# Swapping side chains in a minibinder against a MoaD/ThiS family protein

The binder covers a patch of strands and neighbouring loops on a MoaD/ThiS family protein from Litoribacter, reaching toward the target's C-terminal tail. It is a helical minibinder of 84 residues that meets this surface mainly with helices 1 and 3.

Target sequence: MEIILNNTPKSLPQYEQISAAELVSVTFPNNGKGIALAIENQVIPRNKWTETIIRDSAKVVVFKATQGG

Starting binder: SLKDLYEMIKELEKEIDDLDKNIKKQPNMPNFKELMNILKKAKKTMKKIKKRAKKVKSDKDKELHDLIQQAKDLQGKIVDILNQ

Modelled complex:
Amino acid sequence: MEIILNNTPKSLPQYEQISAAELVSVTFPNNGKGIALAIENQVIPRNKWTETIIRDSAKVVVFKATQGG
Amino acid sequence: SLKDLYEMIKELEKEIDDLDKNIKKQPNMPNFKELMNILKKAKKTMKKIKKRAKKVKSDKDKELHDLIQQAKDLQGKIVDILNQ
């Protein structure tokens, strides 16, 4: 599948669907510490990442905490 | 350079504006009132940043960098709450 991550296409050829938790796990270190997600212009709190399924061609925006480096 | 500093200020404002717009649409989310209070403070700090940035002649101005750090700290608090 493919998504738009921070306005950049990201290929995920091993996945036909992916949860937000899985996307974070394969994309960022430290189990996604210090980030927030918006999917299709809706902020998804961390406690909802496992139950949130990201669709093909979905727009995903990552916000990184500046103190997290 | 002053150009690099102005670009960083624009990027920080965009991040705060994007968080504000997305969070405002979700009033039922956990910690909504706290997040909106932090966003209010962050937007006030961004106004001070822009006002001071018009006056500086150096990218090493301490007051401007202190204000930028304050806005970054507030943005980090929003992200930390959302990451709980």

Every structure and outcome here comes from computation, and none has been tested in the laboratory. Each design is built on, and compared with, the best one so far, called the template. Swaps are always in the binder.

## Design 1

Problem: What do D73W, L82E and Q84V do to the starting binder?

Solution: The predicted loss is large, and no reliable pose emerges. L82, on helix 3, had rested on target A36 and V43, while D73 and Q84 had little or no contact. A charge on that nonpolar patch is a plausible cause, though the swaps are not separated.

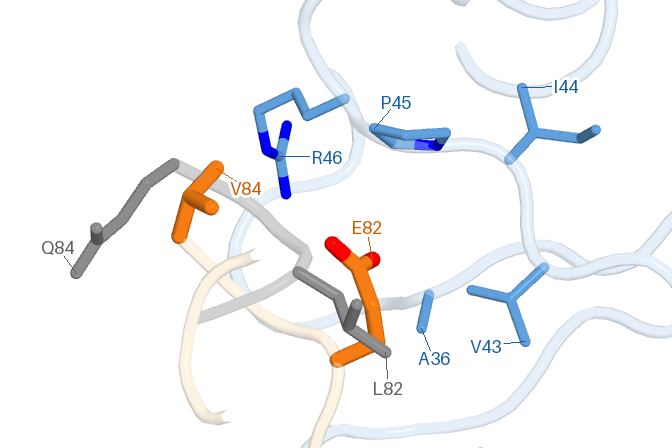
L82E and Q84V near target A36, V43 and R46, with old side chains gray, new ones orange and target residues blue. In every panel, a dashed line is a polar contact in that particular model; only those that persist from model to model count as bonds in the text.

## Design 2

Problem: How does the binder fare with E15T, I23V and L82F?

Solution: It is predicted to bind worse, and its placement becomes uncertain. On helix 1, E15 had only grazed target F63, and I23 target V43. L82 had the firmest contacts, but the result cannot be pinned on phenylalanine.

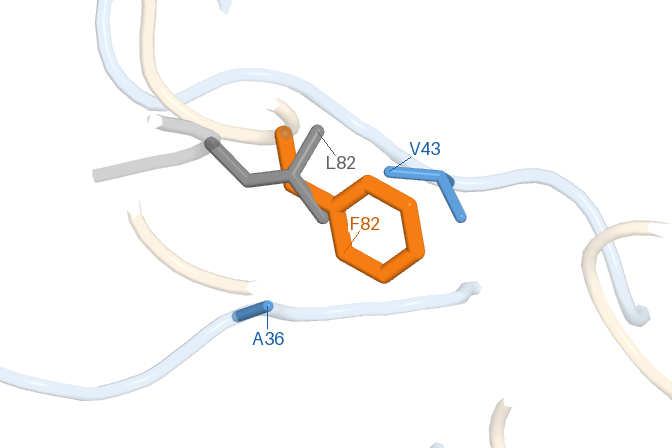
L82F beside target A36 and V43.

## Design 3

Problem: What happens with M8K, early in helix 1?

Solution: The predicted effect is negative, with no dependable pose. M8 had no steady contact with the target, so the interface offers no explanation.

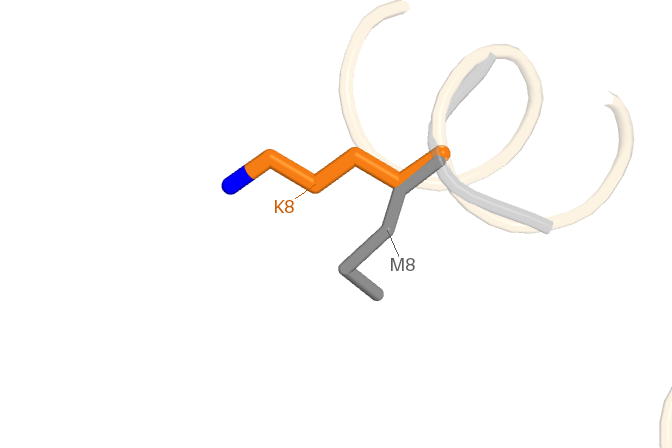
M8K laid onto the template's pose, with no target residue close enough to draw.

## Design 4

Problem: What about I16T, also in helix 1?

Solution: It is predicted to be deleterious and leaves the pose unresolved. I16 had no lasting target contact. A smaller, polar threonine might weaken the binder's own packing, but that is conjecture.

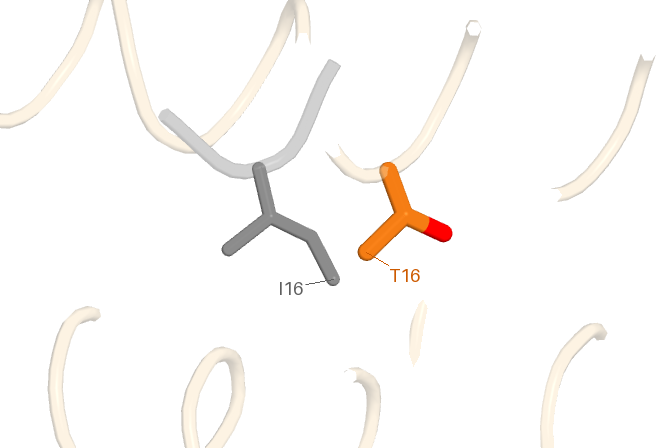
I16T, with no target residue within drawing range.

## Design 5

Problem: What follows from L19M, Q26L and V56I?

Solution: This design is predicted to bind far better and becomes the template. L19 had touched target F63, whereas the longer, flexible M19 also reaches target K64 and A65. In a binder loop, Q26 had lain against target Q42 and V43, hydrogen bonding to the V43 backbone; L26 rests on target N41 instead. Position 56 stays off the interface.

The pose shifts too. Binder E15 gains a hydrogen bond to target T66, and binder N22 settles on target V61 and F63. Binder D18 leaves target F63, and binder Q75 and L82 lose their bonds to the target backbone. The new fit may matter more than any one swap.

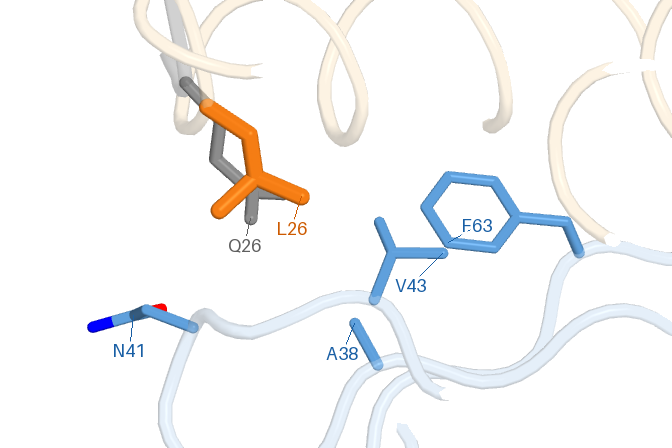
Q26L near target N41, V43 and F63, with the old binder laid onto the new pose.

## Design 6

Problem: What is the effect of M19V with L82I?

Solution: The pair is predicted to bind far worse. V19 only brushes target F63 and K64, where methionine had packed and reached on to A65. I82 keeps leucine's partners, target A36, V43 and F63. Lost reach at 19 is the visible change, though both new residues branch near the backbone, which suits helices less well.

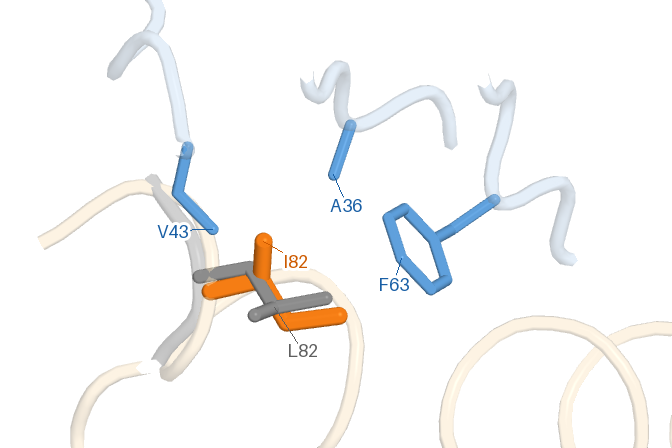
L82I beside target A36, V43 and F63.

## Design 7

Problem: How do E15I, K72L and L82H affect the template?

Solution: They bring a large predicted loss and no trustworthy pose. Isoleucine cannot make E15's hydrogen bond to target T66. Leucine replaces the helix 3 lysine that lay on target G68, and histidine brings polarity to the nonpolar site of L82. Any of these could contribute.

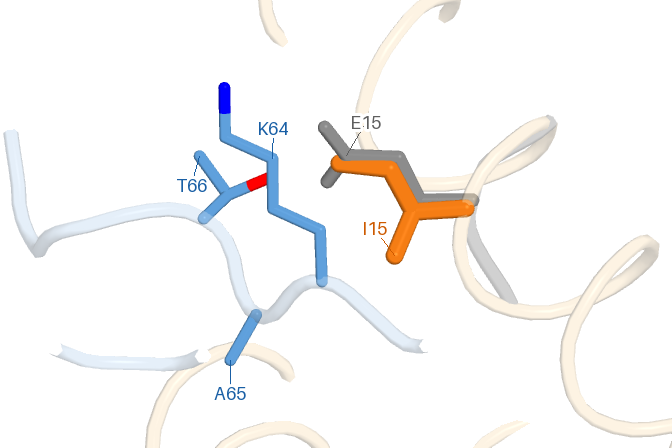
E15I laid onto the template's pose, near target K64, A65 and T66.

## Design 8

Problem: What does N22F do in helix 1?

Solution: It is predicted to be neutral, so the template stays. Asparagine had touched target V61 and F63; the larger ring covers target A38, N41, V43 and F63. Binder K72 and Q75 gain bonds to the target backbone, but binder I23 and L82 lose target F63, and binder M19 loses target A65. These changes seem to cancel.

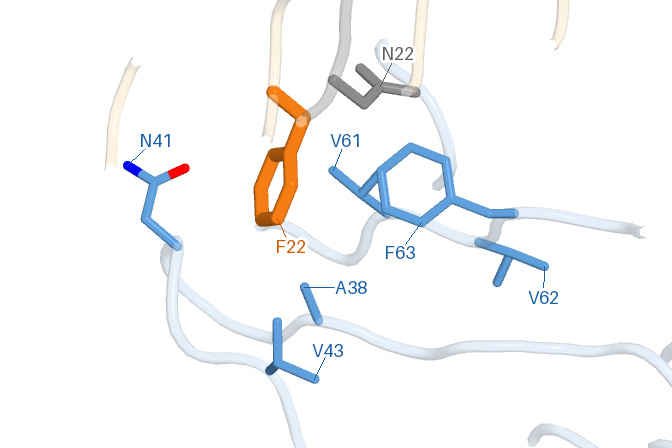
N22F among target A38, N41, V43, V61 and F63.

## Design 9

Problem: What comes of K72M?

Solution: The predicted effect is strongly negative. Methionine keeps lysine's contact with target G68 and adds T66, while binder Q75 gains packing and a hydrogen bond at target T66. These added contacts do not explain the loss.

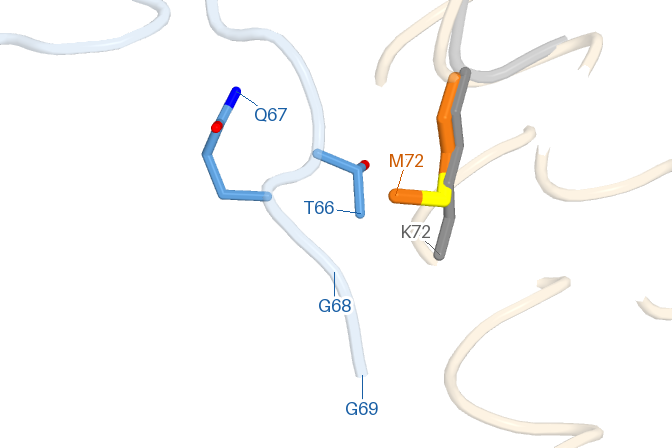
K72M along the target tail, from T66 to G69.

## Design 10

Problem: How do M19V, N22V and L82M fare together?

Solution: The design is predicted to bind worse. V19 gives up target K64 and A65, and V22 gives up target V61, leaving both on F63. M82 keeps leucine's partners. Binder V79 picks up target A36, which binder N83 loses, and binder I23 leaves target F63. As in design 6, shortening position 19 is a suspect.

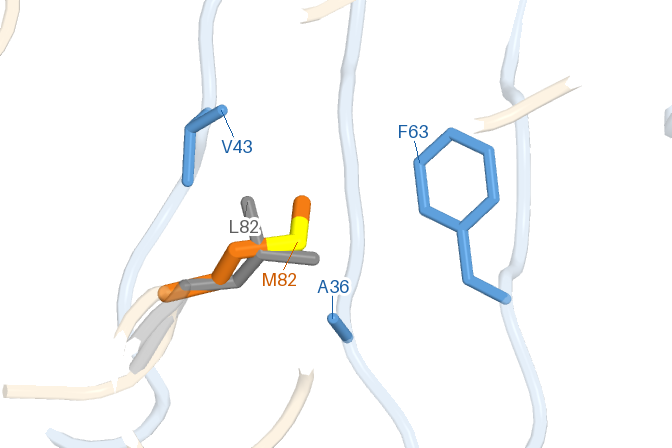
L82M against target A36, V43 and F63.

## Design 11

Problem: What changes with E15N?

Solution: The swap is predicted to be beneficial and joins the template. Glutamate had hydrogen bonded to target T66; the shorter, uncharged asparagine bonds to the backbone of target K64. Binder Q75 now bonds to T66, while binder M19 loses target A65. An amide can both donate and accept hydrogen bonds, which may suit this exposed backbone.

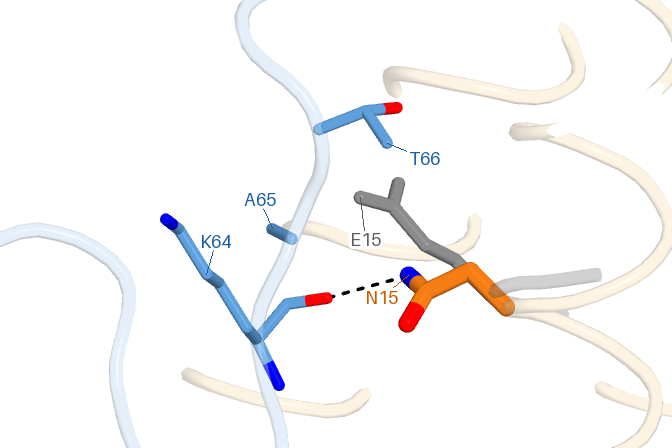
E15N next to target K64, A65 and T66.

## Design 12

Problem: What do V79L, L82F and N83D do at the end of helix 3?

Solution: Together they are predicted to bind far worse. L79 keeps target G34 and A65 but loses I35, and F82 retains leucine's partners. D83 forms a salt bridge with target R46 and keeps the bond to its backbone. However, it loses asparagine's bond to the target I35 backbone, perhaps because aspartate's side chain cannot donate one. Binder N15 also loses its bond to target K64. The blame cannot be assigned to one swap.

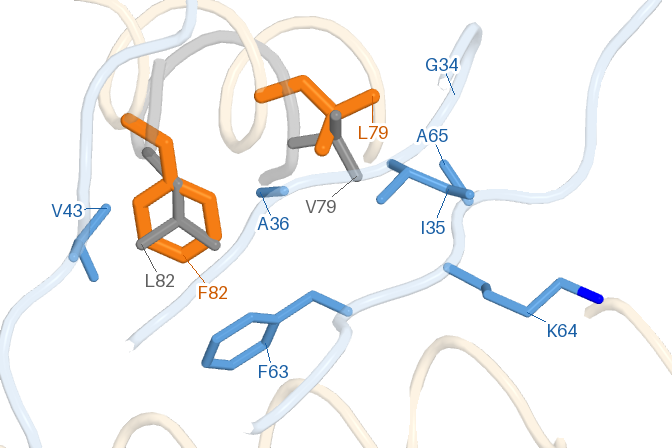
V79L and L82F near target G34, I35, A36, V43 and F63.

## Design 13

Problem: What does the charge reversal K14E do?

Solution: Predicted binding is essentially unchanged, and the template stands. Neither side chain at this helix 1 position makes steady contact with the target, which probably explains the tolerance.

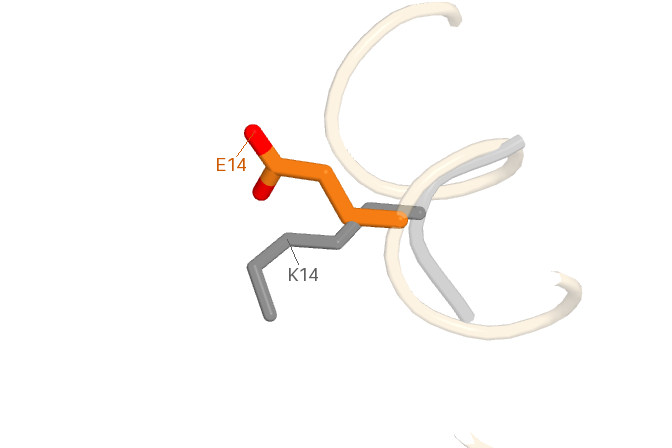
K14E, with no target residue near enough to show.

## Design 14

Problem: What results from N15H, K72R and G76S?

Solution: The result is a predicted loss. H15 merely skims target K64 and T66, without asparagine's backbone bond. R72 lies on target G68, which lysine only grazes in this template, and S76, like glycine, hardly meets target A65. Binder M29 loses target V43, and binder V79 loses A65. The missing hydrogen bond is one possible cause.

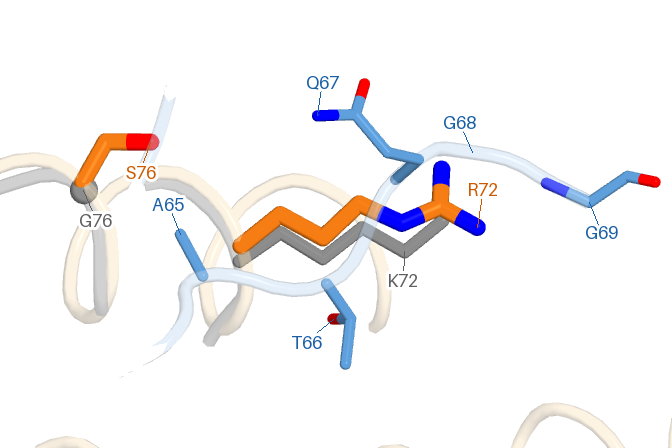
K72R and G76S beside target residues A65 to G69.

## Design 15

Problem: How does the template respond to L12M and L82A?

Solution: The pair is predicted to be strongly deleterious. On helix 1, M12 loses leucine's contact with target T66. Alanine at 82 scarcely reaches target A36, V43 and F63. Packing thins at both ends of the interface, and either loss could matter.

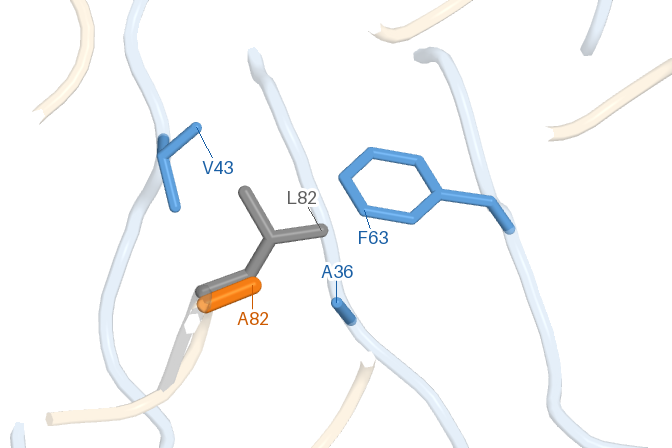
L82A facing target A36, V43 and F63.

## Design 16

Problem: What happens when G76M and V79I enter helix 3?

Solution: There is a predicted gain, and this becomes the template. G76 had only brushed target A65, while methionine reaches target G34. I79 keeps valine's contacts with target G34 and I35 and trades A65 for F63. Larger nonpolar side chains plausibly fill the space over the target glycine, though neither swap is tested alone.

Elsewhere, binder E11 meets target T66, binder N15 loses its bond to target K64, and binder M19 leaves target F63. Binder K25 no longer sits near the like charge of target K59, but that also happens in designs 12 and 15.

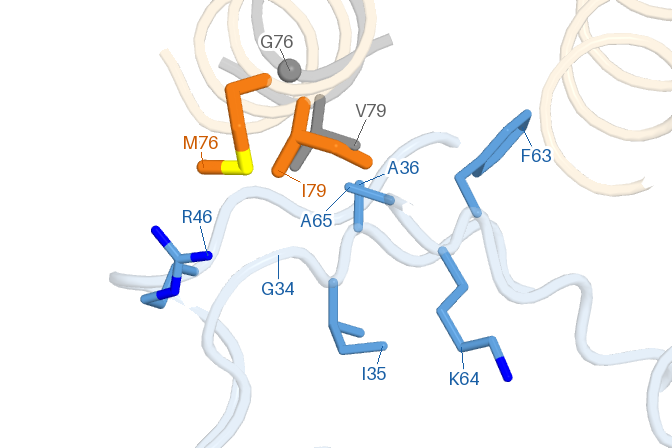
V79I and G76M near target G34, I35, F63 and A65.

## Design 17

Problem: What does Q84F do at the binder's C-terminus?

Solution: The design is predicted to bind worse. Phenylalanine packs against target P45, which glutamine had only skimmed, and binder N83 gains target A36. Nothing in these contacts accounts for the decline.

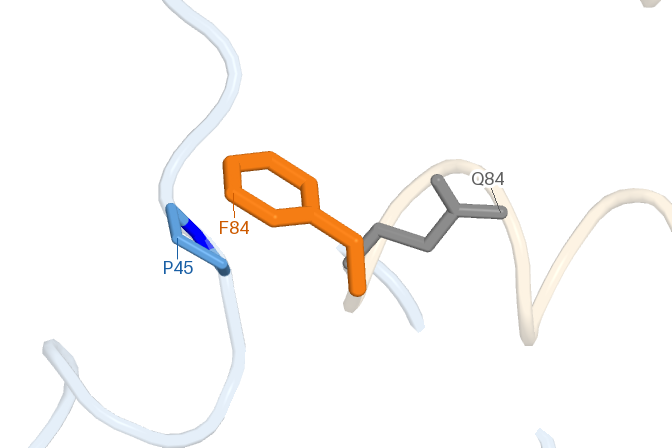
Q84F beside target P45.

## Design 18

Problem: What is the effect of M8K with Q69D?

Solution: The pair is predicted to be neutral, and the template is kept. K8 loses methionine's faint contact with target T66, and position 69, on helix 3, has no steady contact either way. M8K alone gives a predicted loss in design 3, so its effect may depend on the template or the accompanying swap.

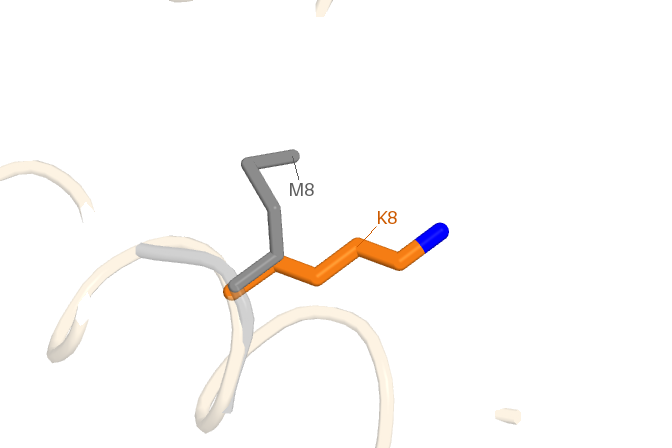
M8K, with no target residue close enough to appear.

## The resulting binder

Design 16 is the best overall. It carries E15N, L19M, Q26L, V56I, G76M and V79I, has a confidently modelled interface, and is predicted to bind far better than the start.

Final binder: SLKDLYEMIKELEKNIDDMDKNIKKLPNMPNFKELMNILKKAKKTMKKIKKRAKKIKSDKDKELHDLIQQAKDLQMKIIDILNQ

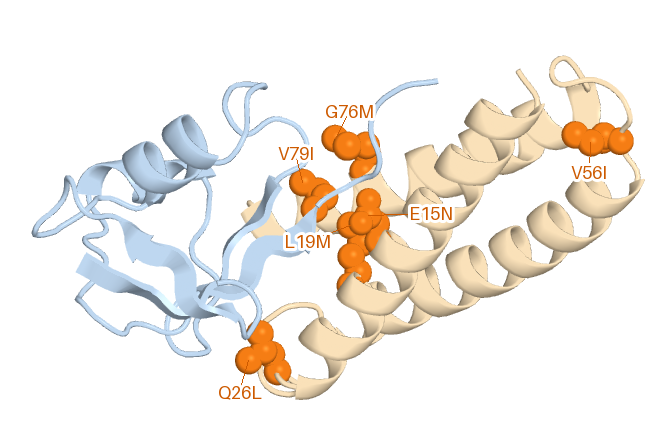
The final complex, with the target pale blue, the binder pale orange and side chains that differ from the start as orange spheres.

## What this target wants

The predictions favor nonpolar cover over target G34, I35, A36, V43 and F63, supplied by binder M76, I79 and L82, with I23 and N22 also on F63. Leucine looks the safest choice at 82: every design replacing it is predicted to bind worse, although each carries other swaps. The favored design also has a long, flexible methionine at 19, ending on target A65, and leucine at 26, on target N41.

Around this patch, the predictions favor hydrogen-bonding side chains. In the final model, binder N15 and Q75 bond to target T66, against which binder E11 and L12 pack. Binder K72 bonds to the backbone of target G68, and binder N83 to that of target I35 and R46.

The predictions argue against methionine at 72, phenylalanine at 84 and threonine at 16, and less directly against valine at 19 and aspartate at 83. Extra contacts alone are a poor guide, since N22F, K72M and Q84F each touch more of the target without a predicted gain.